# Side-chain changes in a nanobody directed at a Lysobacter PAAR protein

The target is a PAAR domain-containing protein from an unclassified Lysobacter, possibly one domain of it: MPKRYIIVVGDTTTAGGQTIEGLPDVRVACTDGGLRAVTCPGHAVTCGQCGRTTVLEGAIYFGNLRVAYDGAALACGHRLVSRKQRLVSVEVAEENTASDTTGPS

The starting binder is a 116-residue nanobody: EVQLVESGGGLVQAGGSLGLSCSASGLDFVLNSMGWYRQAPGKQREFVARIYIFGSTEYADTVKGRFTISRDNAKNTVYLQMNSLKPEDTAVYYCSSIDFRGNEYWGQGTLVTVSS

Structure prediction before any mutation:
């Protein structure tokens, strides 16, 4: 299954804006040196075109913890974009076309 | 029921090293952030180190470069390796856990004494 970077507070969307909620006790080291809370389905996002919306899609990391990932859908129809961290990925059920990512990983 | 049991405390000379461990039971260890706090006599409990469920770590400024937190998810155990110990590191060290829903659990502590 393809892996996608997980989403943290301060990530963005395909329409701009940023994620504003996450699990305060689940944090990931980010490329800017900070620790940011992991964003999950149901968490709030400010979409640059749609205003306040929520994360719709997630993937199971372990047990009953579902996390948002790069490309996950928002209730408004736009998608999340990972910007802040490059350490943690989650397996996501594949539904893409054959032309998706082809580089080494 | 959740139980956190610290071990490895004792008396050590300044400049020495000591390793602490904390065994957890009654919780889903993989889904808990684990940490160490310490309390010297007459002082407030203070943060020492934390390791998050994805392996990212956080340290108090006073211990950075000397202490290392790690975890072994297969053994449900978190560790604190303490190097270059100073008399001011003398304290009762407490293991803590926080699940992703915010429920917090504490051990009973293990005493570390650093003599000059």
């Amino acid at each position: 299954m393809p892996k996608r970077y997980i989403i943290v507070v301060g990530d963005t969307t395909t329409a701009g804006g940023q994620t504003i909620e996450g699990l305060p006790d689940v944090r990931v080291a980010c490329t800017d040196g900070g620790l940011r809370a992991v964003t999950c389905p149901g968490h709030a996002v400010t979409c640059g075109q749609c205003g306040r919306t929520t994360v719709l899609e997630g993937a199971i990391y372990f047990g009953n913890l579902r996390v948002a990932y790069d490309g996950a859908a928002l209730a408004c129809g736009h998608r999340l974009v990972s910007r802040k961290q490059r350490l943690v990925s989650v397996e996501v059920a594949e539904e893409n076309t054959a032309s998706d990512t082809t580089g080494p990983s | 029921e959740v139980q956190l049991v610290e071990s490895g405390g004792g008396l050590v000379q300044a400049g020495g090293s000591l390793g602490l461990s904390c065994s957890a039971s009654g919780l889903d260890f993989v889904l808990n952030s684990m940490g160490w706090y310490r309390q010297a006599p007459g002082k407030q409990r203070e943060f020492v180190a934390r390791i998050y469920i994805f392996g990212s770590t956080e340290y108090a400024d006073t211990v950075k470069g000397r202490f290392t937190i790690s975890r072994d998810n297969a053994k449900n155990t978190v560790y604190l390796q303490m190097n270059s110990l100073k008399p001011e590191d003398t304290a009762v060290y407490y293991c803590s856990s926080i699940d992703f829903r915010g429920n917090e659990y504490w051990g009973q502590g293990t005493l570390v004494t650093v003599s000059s």

The site is largely hydrophobic. Target strands contribute Arg27, Val28, Leu35, Tyr61, Phe62 and Leu65, while target loops supply Ile6, the stretch from Leu23 to Val26, Val38, Gly63, Asn64, Leu87 and Val88.

Every structure and outcome here comes from computation rather than measurement. Each design makes one change to the template, meaning the best design so far, and is compared with it. Nanobody residues are numbered sequentially, without an antibody numbering scheme.

## p.Phe54Leu

Binder Phe54, in CDR2, lies against target Ile6, Val26, Val28, Val38, Tyr61 and Val88. Once p.Phe54Leu is in the sequence, predicted affinity is much lower. The variant has no reliable binding pose. Leucine is hydrophobic too, but probably cannot fill this broad patch as a flat ring does.

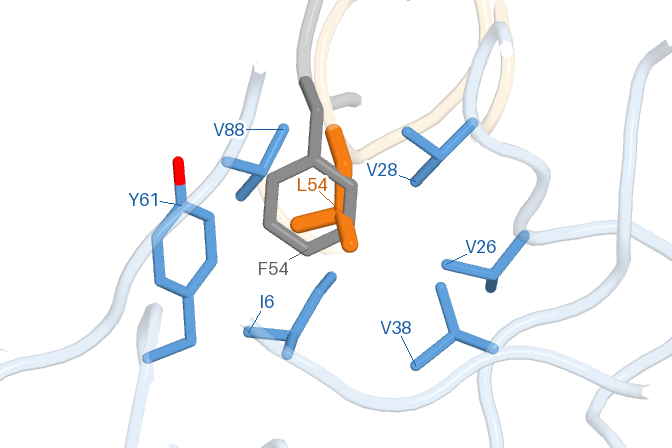
The p.Phe54Leu change (old side chain gray, new orange) among target Ile6, Val26, Val28, Val38, Tyr61 and Val88 (blue). Here and below, any dashes link polar atoms that lie close in one sampled model; the discussion ignores those that don't recur across predictions.

## p.Ile98Asp

In CDR3, binder Ile98 rests on target Asp25. The p.Ile98Asp change is predicted to hurt binding severely. No dependable complex emerges, plausibly because the new carboxylate would face another negative charge on the target.

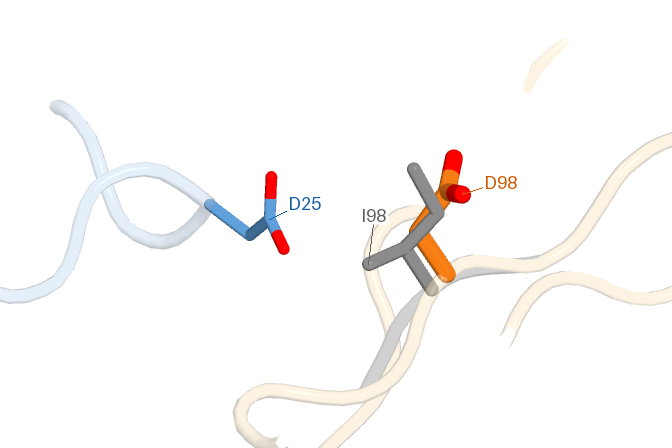
The p.Ile98Asp change beside target Asp25.

## p.Ser56Phe

Ser56 of the binder's CDR2 contacts target Val28 and hydrogen-bonds to the backbone of target Ala29. Once p.Ser56Phe is introduced, the modelled interaction weakens. The nanobody's placement becomes uncertain. Although the neighbourhood is hydrophobic, there may be too little room for a ring.

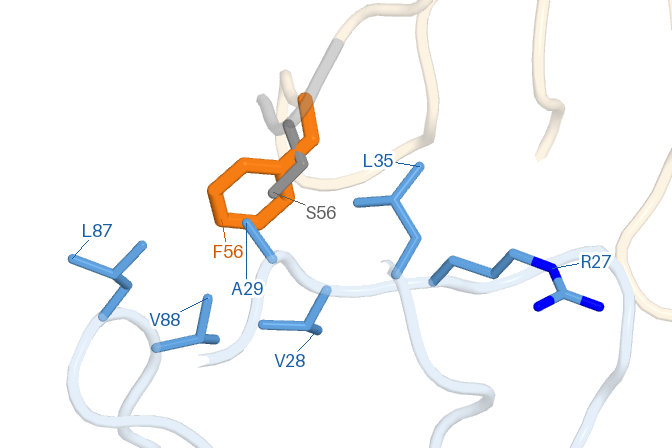
The p.Ser56Phe change near target Val28, Ala29 and Leu35.

## p.Arg101Tyr

Binder Arg101, in CDR3, only grazes target Asn64. The p.Arg101Tyr variant shows reduced predicted binding. It cannot be positioned with confidence, which so marginal a contact does not explain. The arginine's charge or its influence on the loop may matter.

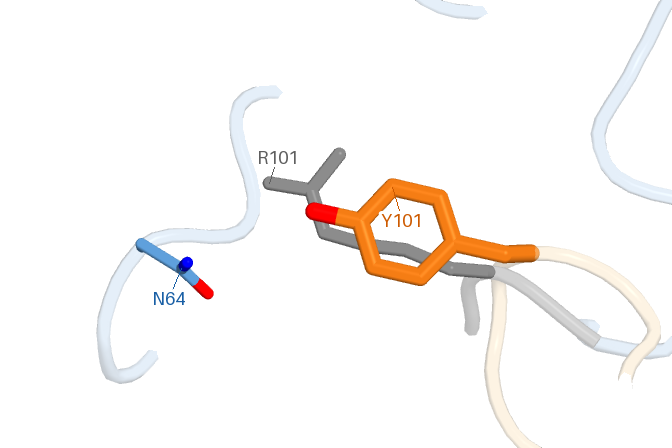
The p.Arg101Tyr change beside target Asn64.

## p.Tyr52Asp

Tyr52 in the binder's CDR2 covers target Asp25, Val26 and Arg27. By prediction, p.Tyr52Asp makes a far worse binder. No convincing pose remains. An aspartate could in principle pair with target Arg27, but losing the ring's surface and bringing a negative charge near target Asp25 probably outweigh any such gain.

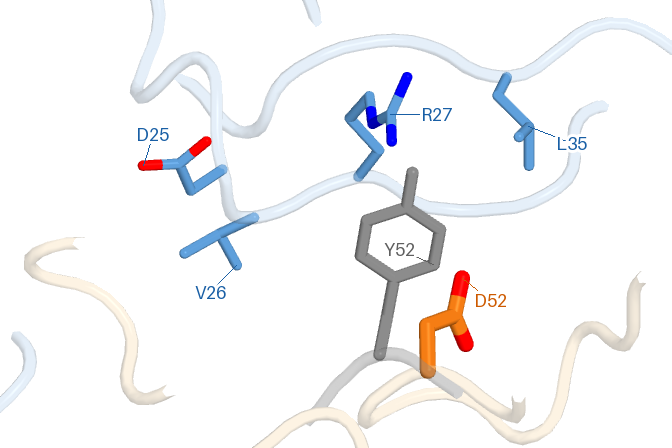
The p.Tyr52Asp change with target Asp25, Val26, Arg27 and Leu35.

## p.Asp99Ile

Binder Asp99, in CDR3, makes only glancing contact with target Asp25. With p.Asp99Ile in place, computed affinity falls steeply. The model settles on no clear arrangement. Removing an acid near another acid might seem helpful, so the contacts offer no explanation; the aspartate may instead support the shape of CDR3.

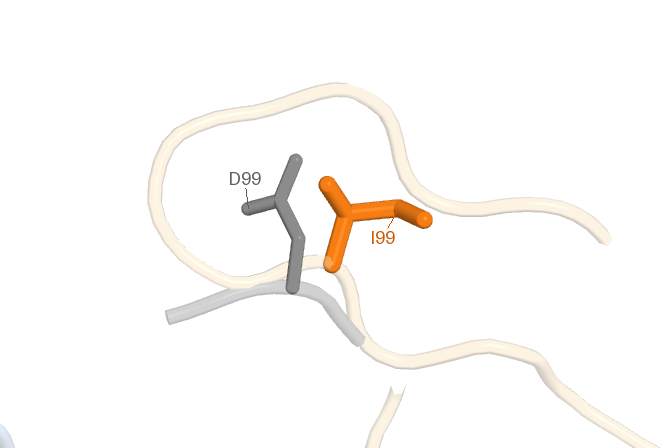
The p.Asp99Ile change, with no target residue close enough to be drawn.

## p.Ser56Gly

This change removes the side chain of binder Ser56, the residue that touches target Val28 and bonds to the target Ala29 backbone. In the prediction, p.Ser56Gly helps binding, and this design becomes the template.

Gly56 keeps neither contact and merely brushes target Leu35. Binder Tyr52 gains contact with target Leu35 and leaves target Val26, while binder Phe54 leaves target Val38. Taken with the phenylalanine result, this suggests that a small, flexible residue lets CDR2 settle more comfortably, and that the hydrogen bond is dispensable.

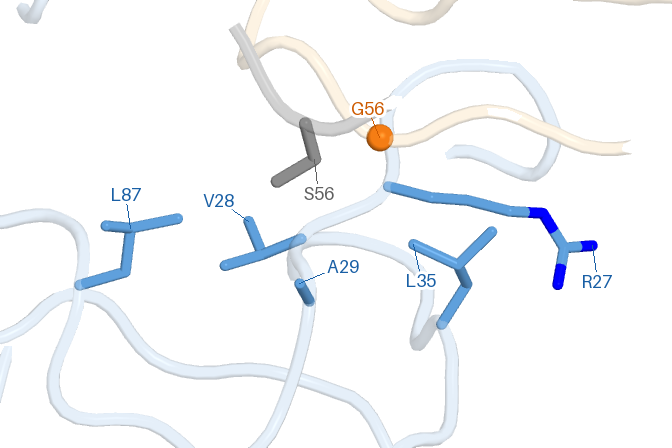
The p.Ser56Gly change near target Val28, Ala29 and Leu35.

## p.Val30Ser

In CDR1, binder Val30 sits against the ring of target Phe62. On introducing p.Val30Ser, the predicted interaction weakens sharply. The complex is no longer well defined. A small hydroxyl-bearing side chain is presumably a poor substitute for valine's methyl groups against an aromatic surface.

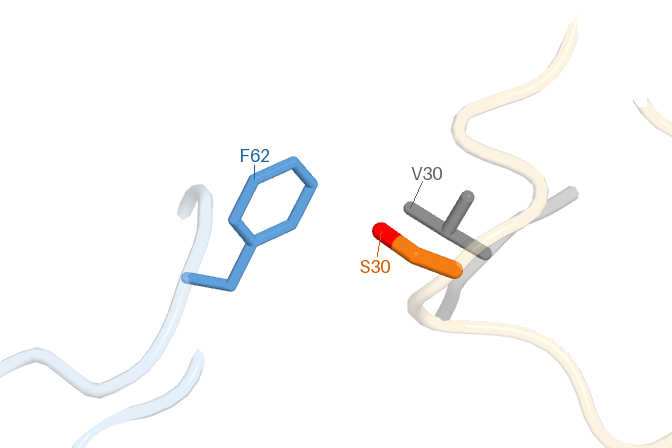
The p.Val30Ser change beside target Phe62.

## p.Thr57Ser

Binder Thr57, in CDR2, lies just within reach of target Leu35. The p.Thr57Ser variant shows poorer binding in the model. Serine keeps the same faint contact, so the interface does not account for the loss. Threonine's branched side chain may help hold the local backbone in an extended shape.

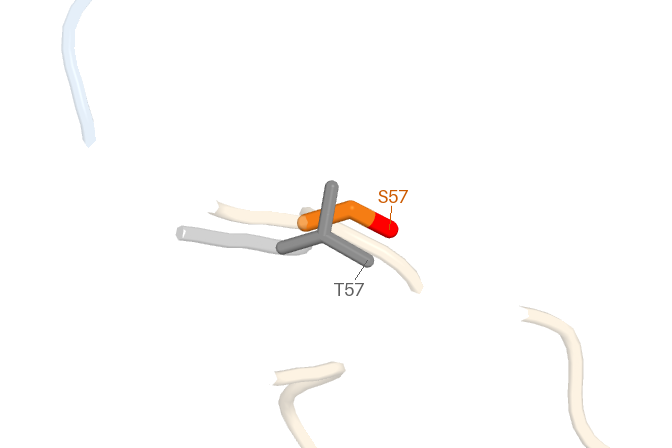
The p.Thr57Ser change, with no target residue near enough to appear.

## p.Phe54Ile

In the current template, binder Phe54 contacts target Ile6, Val28, Tyr61 and Val88. The p.Phe54Ile design is expected to be a much worse binder. As with leucine, no trustworthy pose is found. Two aliphatic shapes now fall short, suggesting that this patch needs the ring's size or flatness as well as hydrophobicity.

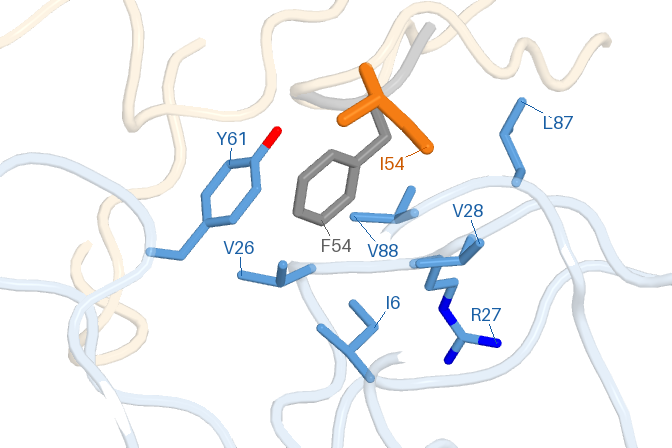
The p.Phe54Ile change, laid onto the earlier design's pose, among target Ile6, Val28, Tyr61 and Val88.

## p.Ile98Thr

Binder Ile98 still presents a hydrocarbon side chain to target Asp25. Once p.Ile98Thr is in the sequence, predicted affinity is much higher. This design becomes the template, carrying p.Ser56Gly/p.Ile98Thr.

Thr98 retains the contact with target Asp25, although binder Ser33 loses its hydrogen bond to that residue's backbone. Threonine keeps isoleucine's branching while being smaller and polar, and it lacks the charge that aspartate brings. That combination probably suits an acidic neighbour, but no new hydrogen bond appears to confirm the explanation.

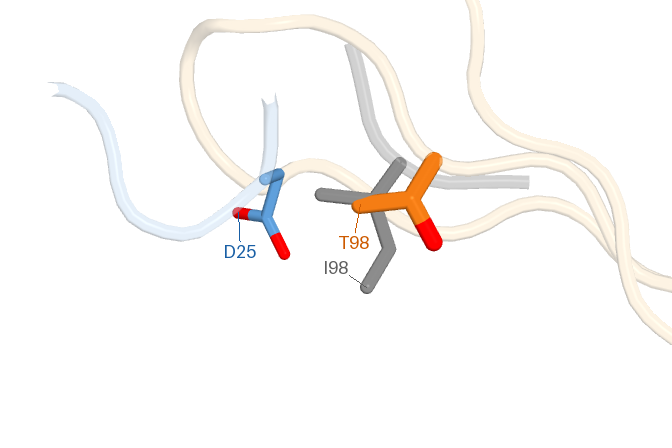
The p.Ile98Thr change beside target Asp25.

## p.Glu58Val

Glu58, in the binder's CDR2, leans on target Leu35. The p.Glu58Val change is computed to hurt binding. Val58 scarcely reaches the leucine. Glutamate's methylene groups can provide packing despite its charged tip, so length seems to count for more here than overall hydrophobicity.

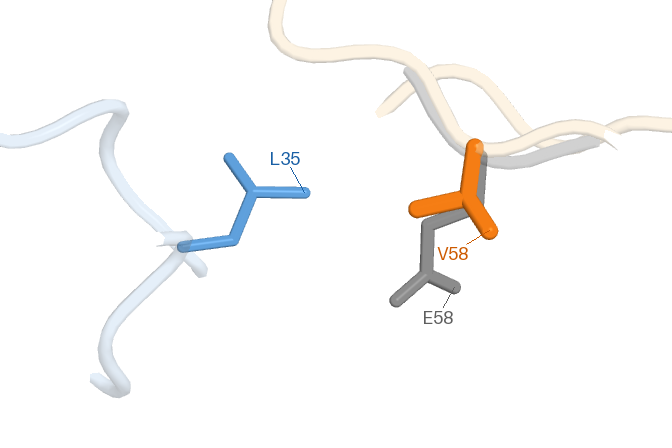
The p.Glu58Val change beside target Leu35.

## p.Val30Glu

Binder Val30 offers a compact nonpolar surface to target Phe62. Once p.Val30Glu is introduced, the modelled interaction becomes far weaker. Glu30 still lies against the ring, so contact alone is not enough. Together with the serine result, this points to a cost for placing polar or charged groups on this hydrophobic surface.

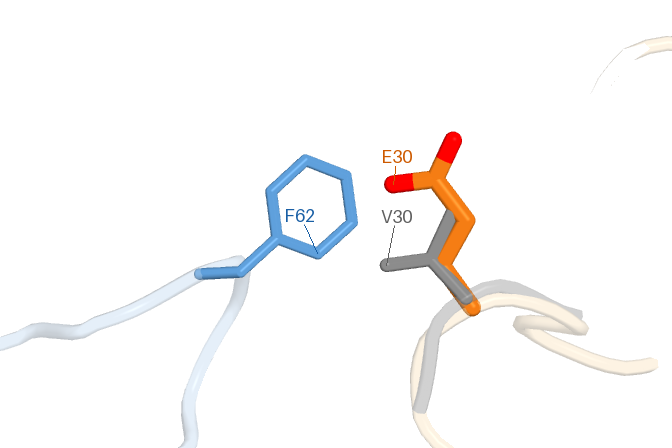
The p.Val30Glu change against target Phe62.

## p.Asp28Gly

Binder Asp28, in CDR1, skims the same target Phe62. The p.Asp28Gly variant shows greatly reduced predicted binding. Its position on the target is unresolved. The lost contact seems too slight to be responsible, and glycine may instead loosen the loop that presents binder Val30 and Leu31.

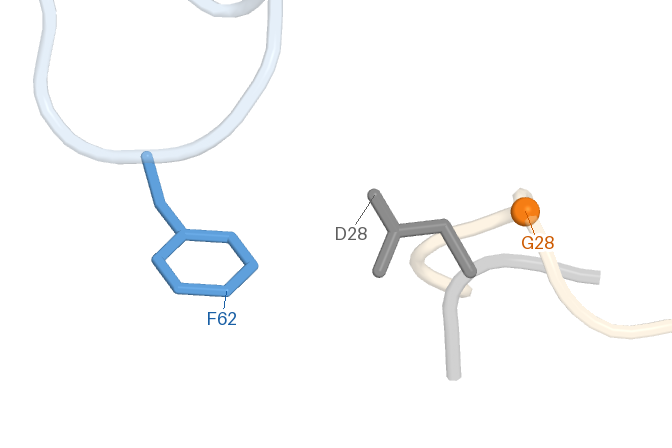
The p.Asp28Gly change, laid onto the earlier design's pose, near target Phe62.

## p.Asp28Leu

Here binder Asp28, with its light touch on target Phe62, gives way to a hydrophobic residue of similar shape. The prediction marks p.Asp28Leu as roughly neutral, and the template is retained. Leu28 makes fuller contact with the ring, without evident benefit. The charge therefore appears dispensable, which fits the idea that glycine's penalty comes from backbone flexibility.

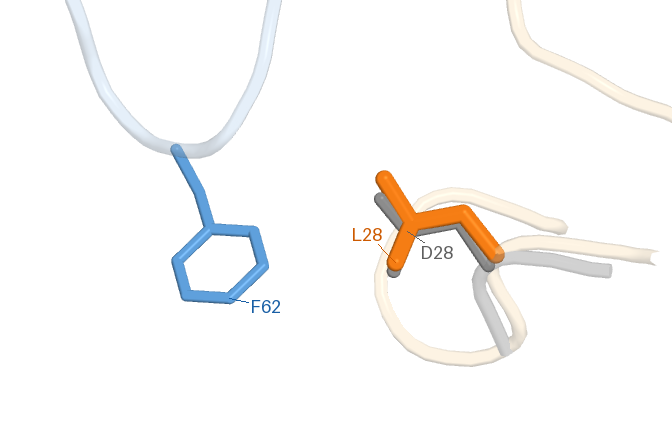
The p.Asp28Leu change beside target Phe62.

## p.Phe100Ile

Phe100 of the binder's CDR3 nestles against target Leu23, Asn64 and Leu65. With p.Phe100Ile in the sequence, expected affinity is far lower. Ile100 loses those partners and contacts target Val26 instead. The shorter, branched side chain apparently cannot bridge the two target segments that the ring spans.

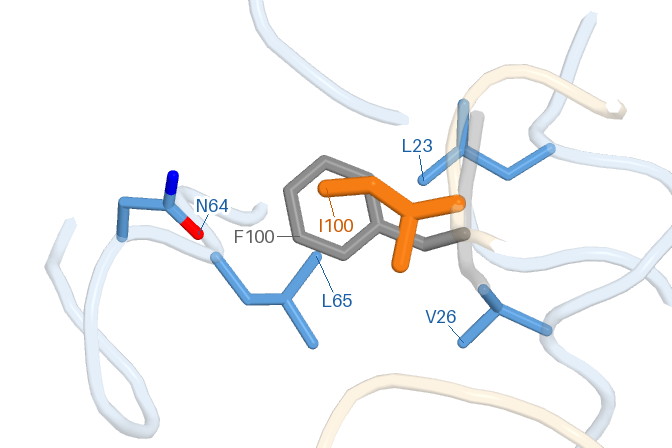
The p.Phe100Ile change among target Leu23, Val26, Asn64 and Leu65.

## p.Ser33Gly

Binder Ser33, in CDR1, has only a marginal contact with target Asp25 in this template. The p.Ser33Gly change is predicted to hurt binding badly. Gly33 has no stable contact with the target, while binder Phe54 regains target Val38. These small shifts hardly explain the size of the loss. The serine may fill space or steady the end of CDR1.

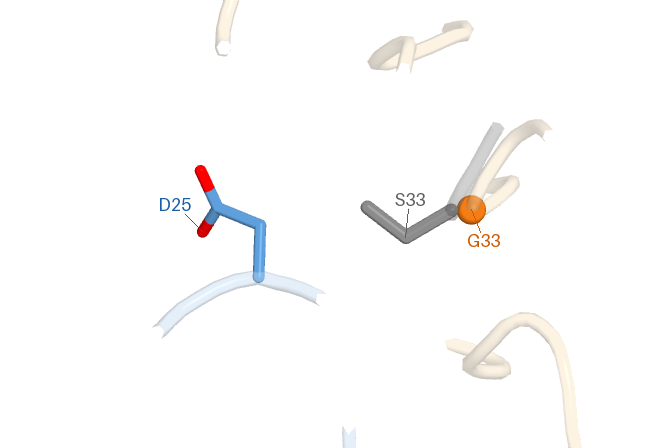
The p.Ser33Gly change near target Asp25.

## p.Ile53Leu

In CDR2, binder Ile53 presses against target Val26. Once p.Ile53Leu is introduced, the computed interaction weakens greatly. No pose can be assigned with assurance. The two residues are isomers, so shape is the likely cause: branching next to the backbone may fit the target valine or help orient the adjacent binder Phe54.

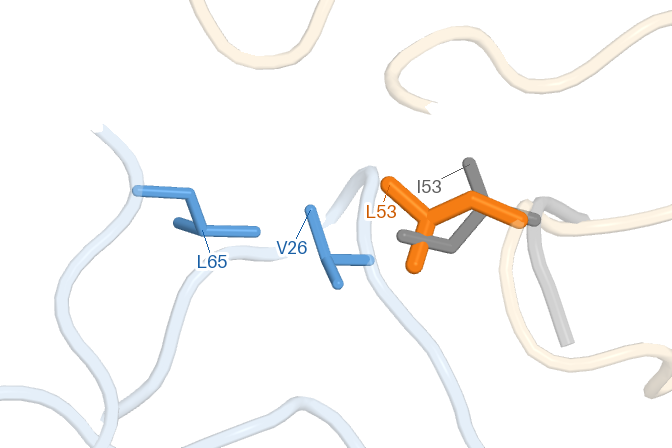
The p.Ile53Leu change with target Val26 and Leu65.

## p.Phe54Leu with Gly56 and Thr98 present

Leucine again replaces binder Phe54, which in this template contacts target Ile6, Val28, Tyr61 and Val88. The p.Phe54Leu variant shows much poorer predicted binding, and again lacks a credible pose. The gains at binder positions 56 and 98 apparently do not compensate for losing the ring.

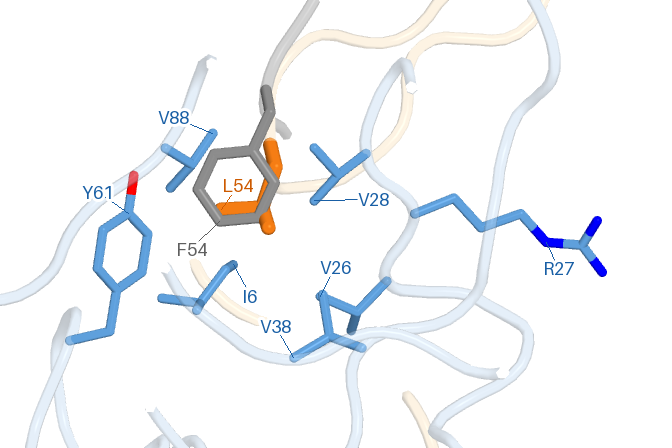
The p.Phe54Leu change among target Ile6, Val28, Tyr61 and Val88.

## The resulting design and its interface

The best design overall is p.Ser56Gly/p.Ile98Thr: EVQLVESGGGLVQAGGSLGLSCSASGLDFVLNSMGWYRQAPGKQREFVARIYIFGGTEYADTVKGRFTISRDNAKNTVYLQMNSLKPEDTAVYYCSSTDFRGNEYWGQGTLVTVSS

It is predicted to bind far better than the starting nanobody, although confidence in its modelled interface is only moderate.

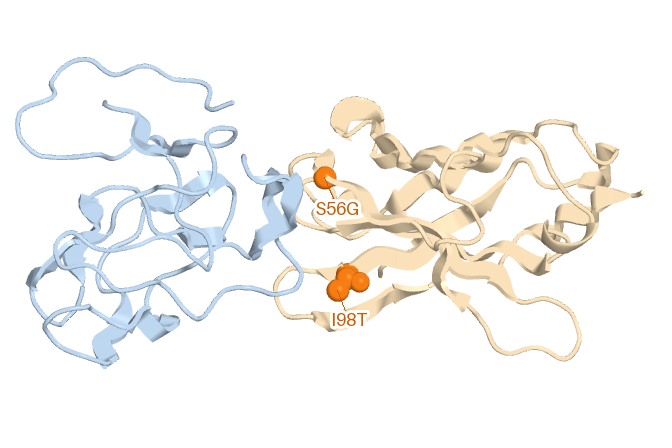
The whole final complex, with the target in pale blue, the binder in pale orange and the changes p.Ser56Gly/p.Ile98Thr marked by orange spheres.

The predictions favor an interface built on three aromatic binder residues. Phe54 occupies the patch formed by target Ile6, Val28, Tyr61 and Val88; Phe100 spans target Leu23, Asn64 and Leu65; and Tyr52 covers target Asp25, Arg27 and Leu35. Around them, binder Ile53 meets target Val26, nonpolar binder Val30 meets target Phe62, and the long binder Glu58 reaches target Leu35. Binder Leu31 contacts target Phe62 and Leu65 but is untested. The preferred refinements are both reductions in size: glycine at binder position 56, and a neutral, polar threonine at binder position 98, facing target Asp25.

The predictions disfavor aliphatic replacements for either interface phenylalanine, aspartate at binder positions 52 and 98, polar residues at 30, bulk at 56 and glycine at 28 or 33. They also favor keeping binder Ser33, Thr57, Asp99 and Arg101, which touch the target only lightly yet lose predicted affinity with the replacements tried.